Nanobody variants against the FdxN element excision controlling factor

The target is the bacterial FdxN element excision controlling factor protein, or possibly one domain of it. Its site consists mostly of helices and loops, with hydrophobic side chains lying among charged ones.

Target sequence: MADIVIYRETIRKYLQDYANLVASSALETEQAIETEVVFDTEHDHYQLVNVGWQDEHRIYGCVVHIDIKDDKLWIQHNGTELPVAEDLARLGIPKDHIVLGFQAPIRRQYSDFAVN

Starting nanobody: QLQLQESGPGLVKPSETLSLTCTVSGGSVDERFEANGWIRQPPGKGLEWIGHIYFSGSTKYNPSLENRVTISVDTSKNQFSLKLSSVTAADTAVYYCARGLAGLKLLEALRRAYRGQGTLVTVSS

Predicted structure:
Amino acid sequence: MADIVIYRETIRKYLQDYANLVASSALETEQAIETEVVFDTEHDHYQLVNVGWQDEHRIYGCVVHIDIKDDKLWIQHNGTELPVAEDLARLGIPKDHIVLGFQAPIRRQYSDFAVN
Amino acid sequence: QLQLQESGPGLVKPSETLSLTCTVSGGSVDERFEANGWIRQPPGKGLEWIGHIYFSGSTKYNPSLENRVTISVDTSKNQFSLKLSSVTAADTAVYYCARGLAGLKLLEALRRAYRGQGTLVTVSS
């Protein structure tokens, strides 16, 4: 439906734009780390992943994970300092369609976002 | 092409509020993923992060200053501002407005930030 198509586009653009900005602003010492998007549009799983090396230290992990579930955006993980939920709301997603999935269910009632 | 210009009084009396404005040109003050903020350098000391404000209105402040600092945005003038209340001589410093990529850890953000030329603010009776 129209809202789901808009939600998918909003998430993809949000994550891709951030990945591009991180890449374009990377210092020379950080060039061995890539910030990649992983999109499963069939099941609505959207991730931002760091992959690479810092000296001899392996850098690998999910940075942001957003799902679309039951017509709502579930922020399952946010390893950045970005206020992802507030950003999505400013981009036009209703706050009652955004769930802070990284919080325990009982703690979600203390925000303007949806509980489920 | 992005430029940041500080403006405000160079002299502030103790116990009063330090107020500075940063004018942004060559870009918008409310760009997604960009945070606008303030850094200062007291005489003979290193740089100290004061805080920043992000596109969504979310703010982060240095814990040592957070009860005295307010950062705000005026999108109609393409400006952001600093208010630091109850100043003392310890607040004498060169103040820089700054802009960088949000979502990075503090040291990373400071290394990548664009800064203005800086303005000396002296707190003196």
């Amino acid at each position: 439906m129209a809202d789901i198509v808009i939600y998918r586009e909003t998430i993809r653009k949000y994550l891709q734009d951030y990945a591009n900005l991180v890449a374009s602003s990377a210092l020379e010492t950080e060039q061995a780390i890539e910030t990649e998007v992983v999109f499963d549009t069939e099941h609505d799983h959207y991730q931002l992943v760091n992959v690479g090396w810092q000296d001899e230290h392996r850098i690998y992990g999910c940075v942001v994970h957003i799902d679309i579930k039951d017509d709502k955006l579930w922020i399952q993980h946010n390893g950045t300092e970005l206020p992802v939920a507030e950003d999505l709301a400013r981009l036009g997603i209703p706050k009652d369609h955004i769930v802070l999935g990284f919080q325990a269910p009982i703690r979600r009632q203390y925000s303007d976002f949806a509980v489920n | 092409q992005l430029q940041l210009q500080e403006s405000g009084p160079g002299l502030v009396k103790p116990s009063e509020t330090l107020s500075l404005t940063c004018t942004v040109s060559g870009g918008s003050v409310d760009e997604r993923f960009e945070a606008n903020g303030w850094i200062r350098q007291p005489p003979g000391k290193g740089l100290e992060w004061i805080g920043h404000i992000y596109f969504s209105g979310s703010t982060k402040y240095n814990p040592s200053l957070e009860n005295r600092v307010t950062i705000s945005v005026d999108t109609s003038k393409n400006q952001f501002s600093l208010k630091l209340s109850s100043v003392t001589a310890a607040d004498t410093a060169v103040y820089y407005c700054a802009r960088g990529l949000a979502g990075l850890k503090l040291l990373e953000a400071l290394r990548r930030a664009y800064r203005g030329q800086g303005t000396l603010v002296t707190v003196s009776s």

Numbering is sequential along each chain. The target's helices supply Y14, D17, Y18, L21, V22, S25, E30, E86, D87 and R90, and a loop contributes G79 through P83. All structures and binding outcomes here are computed predictions, not experimental measurements. Replacements are always in the nanobody, and each variant is built on the incumbent, the best design so far.

The first variant is F33->L + S56->W. In CDR1, F33 rests against target Y14, D17, Y18, L21 and L82, while the backbone of S56, in CDR2, hydrogen-bonds to target R90. The calculation disfavors the pair. No reliable binding mode emerges, so I can only suggest that leucine underfills the phenylalanine's space or that tryptophan crowds its neighbors.

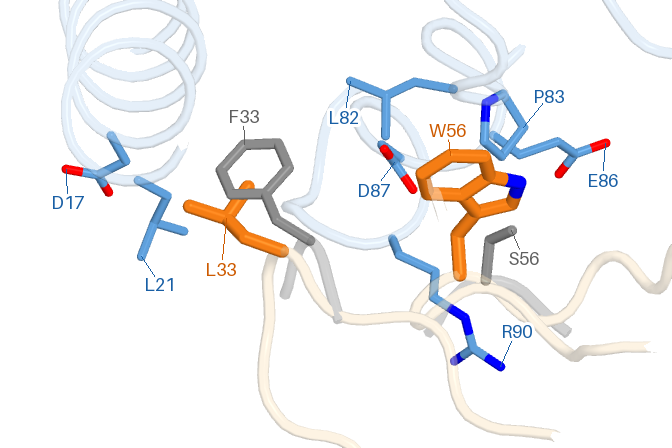
F33->L + S56->W laid onto the incumbent's pose, with old side chains gray, new ones orange and target residues, including L21, L82 and R90, blue. In every panel, a dashed line is a polar contact in that particular model; the text follows the consensus of the predictions, so the two can differ.

Next comes L104->V + R112->S, both in CDR3. L104 only grazes target Y18 and E81, whereas R112 hydrogen-bonds to target S25 and forms a salt bridge with target E30. Predicted affinity is lower, and the nanobody's placement is uncertain. Serine cannot make that salt bridge, which is a plausible cost.

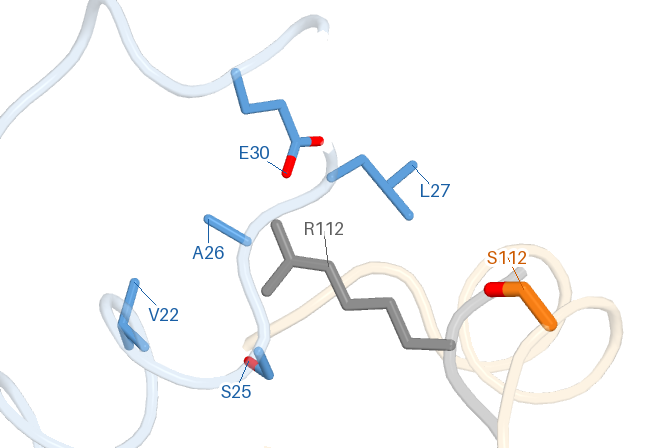
R112->S overlaid on the incumbent's pose, near target S25, L27 and E30.

G103->E + R112->N changes the same arginine along with a CDR3 glycine whose backbone hydrogen-bonds to that of target E81. It scores below the incumbent, with no trustworthy geometry. Removing a positive charge and adding a negative one may both suit these acidic surroundings poorly.

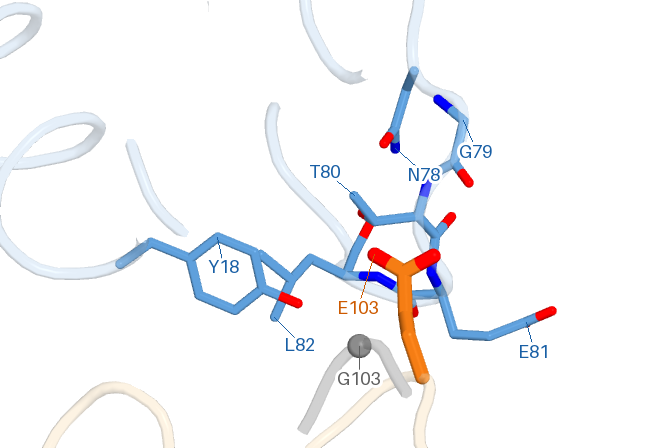
G103->E overlaid on the incumbent's pose, beside target Y18, T80 and E81.

In F33->M + Y54->D, the phenylalanine against target Y18 and L21 is exchanged together with a CDR2 tyrosine that lies on target L82 and P83 and hydrogen-bonds to D87. This is predicted to be damaging. The new contacts are unresolved, but both rings are gone, and aspartate could repel target D87.

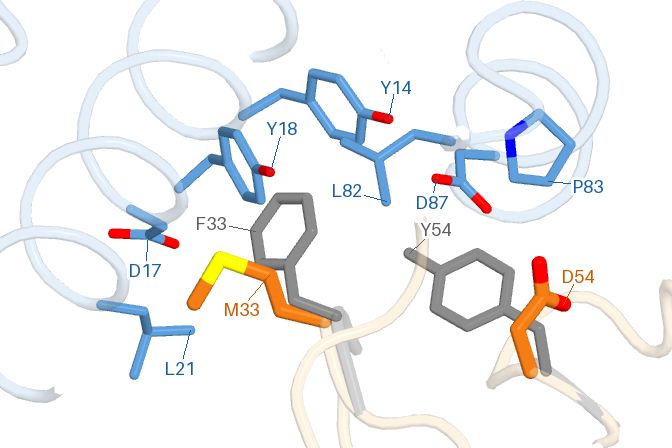
F33->M + Y54->D on the incumbent's pose, with target Y18, L21, P83 and D87.

F33->V + F55->I puts branched aliphatic residues at position 33 and at a CDR2 position that leans on target R90. The variant is predicted to destabilize the complex and cannot be placed with confidence. Valine is probably too short to span the surface F33 covers.

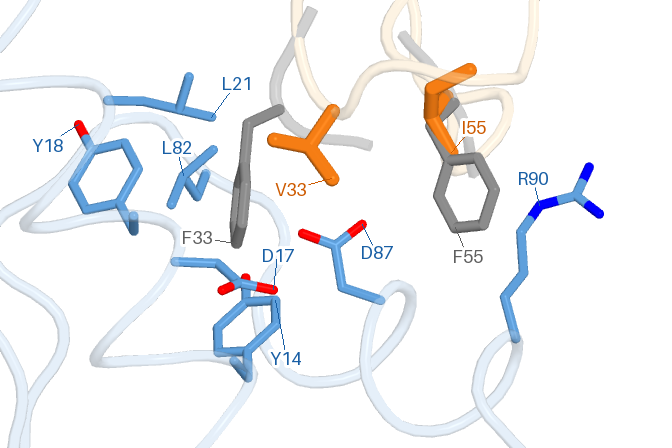
F33->V + F55->I on the incumbent's pose, with target Y18, L21 and R90.

R32->W + F33->I + F55->H alters both phenylalanines and CDR1's R32, which pairs with target D17, touches L91 and sits near the like-charged K13. It is disfavored, again without a dependable pose. Lost aromatic packing could contribute, as could the lost salt bridge.

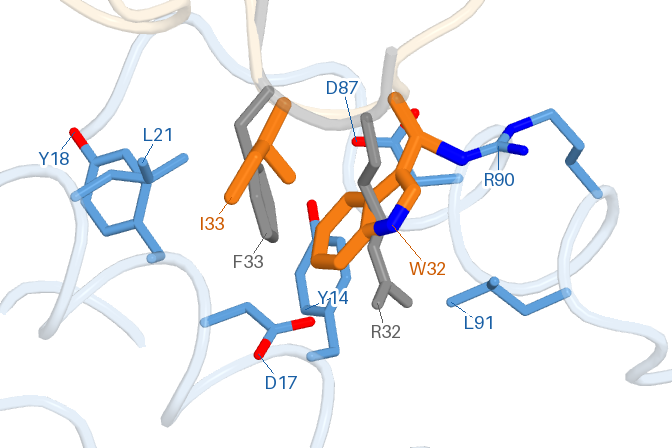
R32->W + F33->I among target Y14, D17, Y18 and L91.

With F33->R + S58->I, the ring on the target's largely hydrophobic patch is replaced alongside a CDR2 serine that has no persistent contact. Predicted affinity falls. The arrangement is uncertain, though burying a charge beside target L21 and L82 would likely be costly.

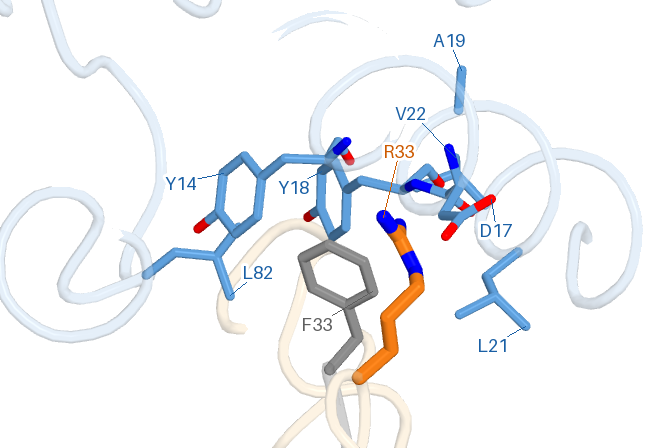
F33->R overlaid on the incumbent's pose, facing target D17, Y18, L21 and L82.

F33->V + S56->Q revisits that ring and the serine whose backbone meets target R90. This scores below the starting design, still the incumbent, and yields no convincing pose. The recurring losses suggest that F33 matters, although it is never replaced alone.

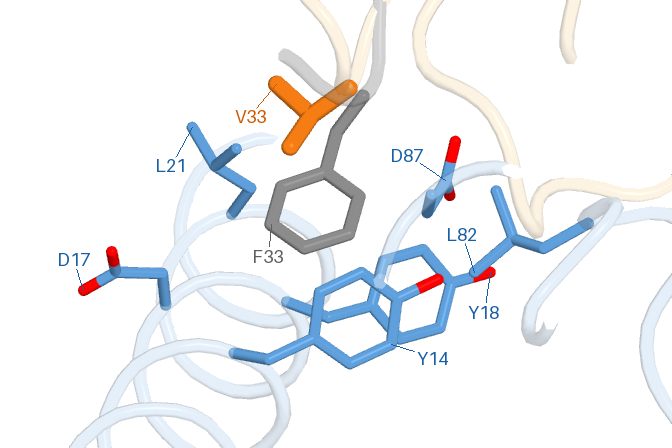
F33->V on the incumbent's pose, with target Y14, Y18, L21 and L82.

E34->Y + L107->A changes residues in CDR1 and CDR3 that have no stable target contact. The calculation favors it, and it becomes the incumbent. Y34 brushes target L21 and A107 stays unengaged, while the G103 bond to target E81 and the R111 contact with target L27 disappear. Tyrosine may suit the hydrophobic patch better than glutamate, but the contacts hardly explain the gain.

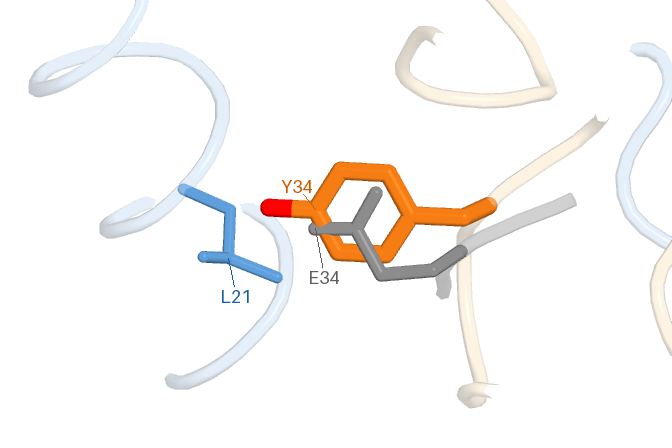
E34->Y beside target L21.

G100->A + R112->F follows in CDR3. G100 has no steady partner, while R112 now hydrogen-bonds to target S25 and the V22 backbone, besides bridging to E30. Predicted affinity is much lower, and no credible pose is found. Phenylalanine can make none of those polar interactions, so it is my main suspect.

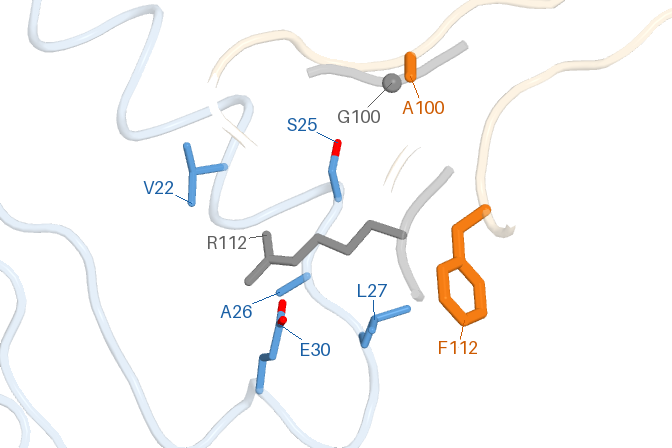
G100->A + R112->F, with target V22, S25 and E30.

F55->V + G100->A + L106->M replaces a ring lying against target D87 and R90, plus two CDR3 residues without lasting contacts. The combination is predicted to be advantageous and is carried forward. V55 still touches target R90, and neither A100 nor M106 engages. Elsewhere R32 gains target D87 and F33 loses target L82, which offers no clear explanation. Since A100 is accommodated here, R112->F looks more likely to have caused the previous loss.

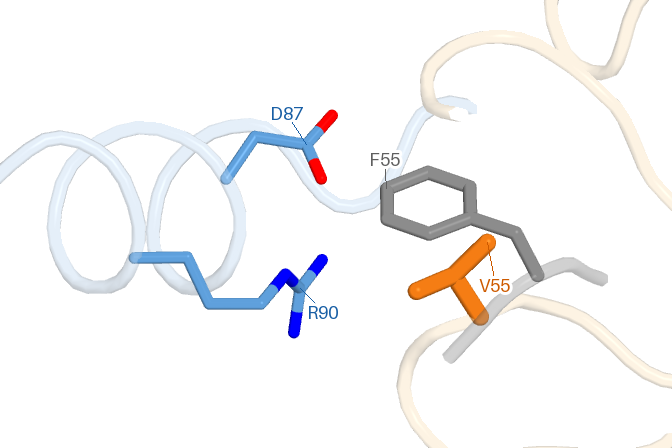
F55->V next to target D87 and R90.

In R32->E + L101->P, the outgoing arginine contacts target Y14, D87 and L91, and the CDR3 leucine covers target L21 and V22. The variant scores below the incumbent. E32 forms a salt bridge with target R90 but approaches the acidic D87, and P101 reaches only target L21. Repulsion and reduced hydrophobic coverage may outweigh the new bridge, although packing also shifts elsewhere.

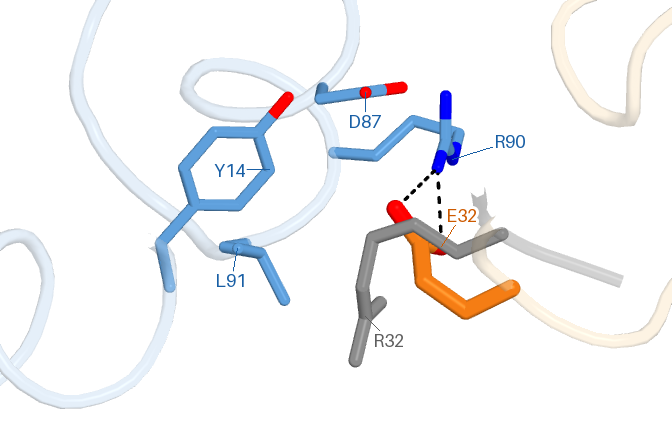
R32->E among target Y14, D87, R90 and L91.

R32->P + G103->P replaces the same arginine and a glycine that now only skims target Y18 and T80 through L82. It is predicted to stabilize the complex and takes over as incumbent. P32 makes only glancing contact with target D87, but P103 restores the backbone bond to target E81. Nanobody D30 gains a salt bridge to target R90, and F33 and Y34 settle against target L82 and L21, respectively. Some contacts go, including a bridge from R111 to target E30. The prolines may hold their loops in useful conformations, though their contributions cannot be separated.

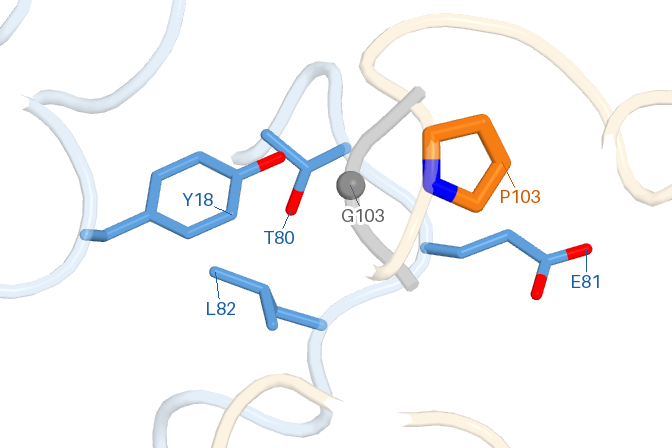
G103->P alongside target Y18, T80, E81 and L82.

D30->S + V55->Y changes two partners of target R90, the salt-bridging CDR1 aspartate and the valine resting against it. The calculation strongly disfavors this. S30 makes no steady contact. Y55 reaches target L82 and P83 and hydrogen-bonds to D87, yet H52 loses its bond to target E81, and Y54 and S56 lose packing against target P83 and E86. Perhaps the larger ring displaces CDR2, compounding the missing bridge.

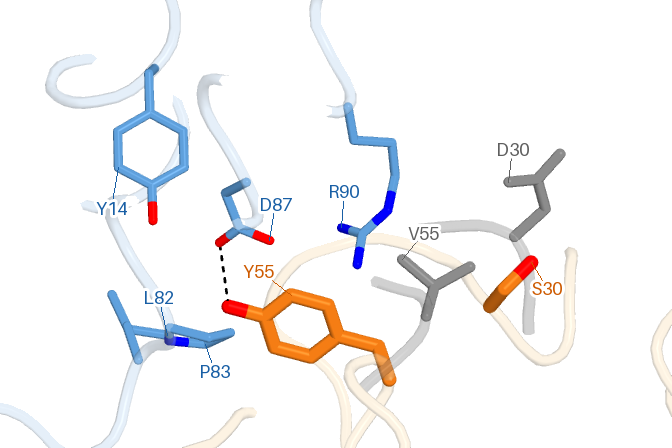
D30->S + V55->Y, with target L82, P83, D87 and R90.

H52->K + V55->Q + P103->K replaces the CDR2 histidine and CDR3 proline that hydrogen-bond to target E81, plus the valine on target R90. It scores far below the incumbent. K52 finds no stable partner, while Q55 retains target R90, and K103 keeps the backbone bond and adds contacts with target Y18 and V22. Meanwhile Y54's hydrogen bond moves to the backbone of target E81, S58 leaves target P83, and L101 leaves target Y18. Disturbed bonding around target E81 is a plausible cause.

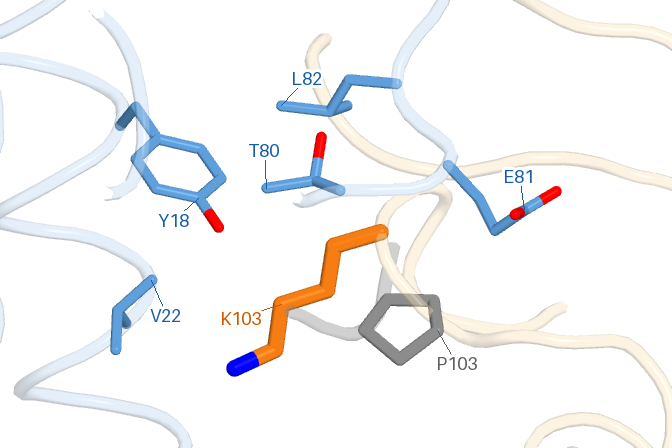
P103->K near target Y18, V22 and E81.

The best design overall therefore carries R32->P + E34->Y + F55->V + G100->A + G103->P + L106->M + L107->A. It scores far above the start, and its interface is predicted with confidence.

Final nanobody: QLQLQESGPGLVKPSETLSLTCTVSGGSVDEPFYANGWIRQPPGKGLEWIGHIYVSGSTKYNPSLENRVTISVDTSKNQFSLKLSSVTAADTAVYYCARALAPLKMAEALRRAYRGQGTLVTVSS

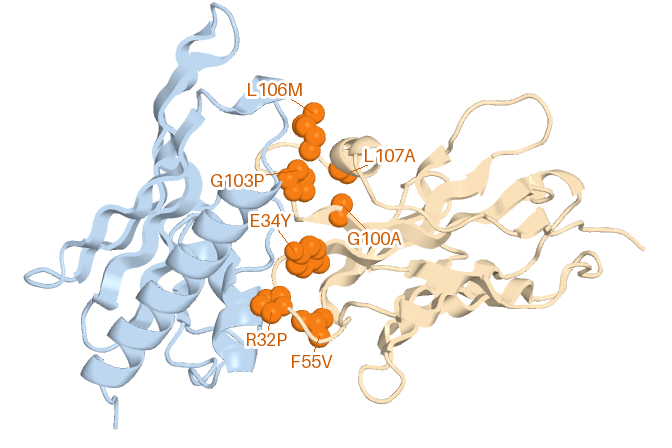
The final complex, with the target pale blue, the nanobody pale orange and side chains that differ from the start as orange spheres.

For this target, the predictions favor hydrophobic cover over its Y18 and L21 patch, supplied by aromatics at nanobody positions 33 and 34 and leucine at 101. Target E81 is met by hydrogen bonds from H52, Y54 and the P103 backbone, and by the positive charge of K60. The predictions also favor an acidic nanobody residue 30 and a compact hydrophobic residue 55 against target R90, and arginine at 112 opposite target E30. Proline appears suitable at 32 and 103, but doubtful at 101. Because replacements always come in groups, these preferences remain inferences. On that evidence, avoid removing the F33 ring, giving up the D30 or R112 salt bridges, or adding contacts at the expense of the network around target E81.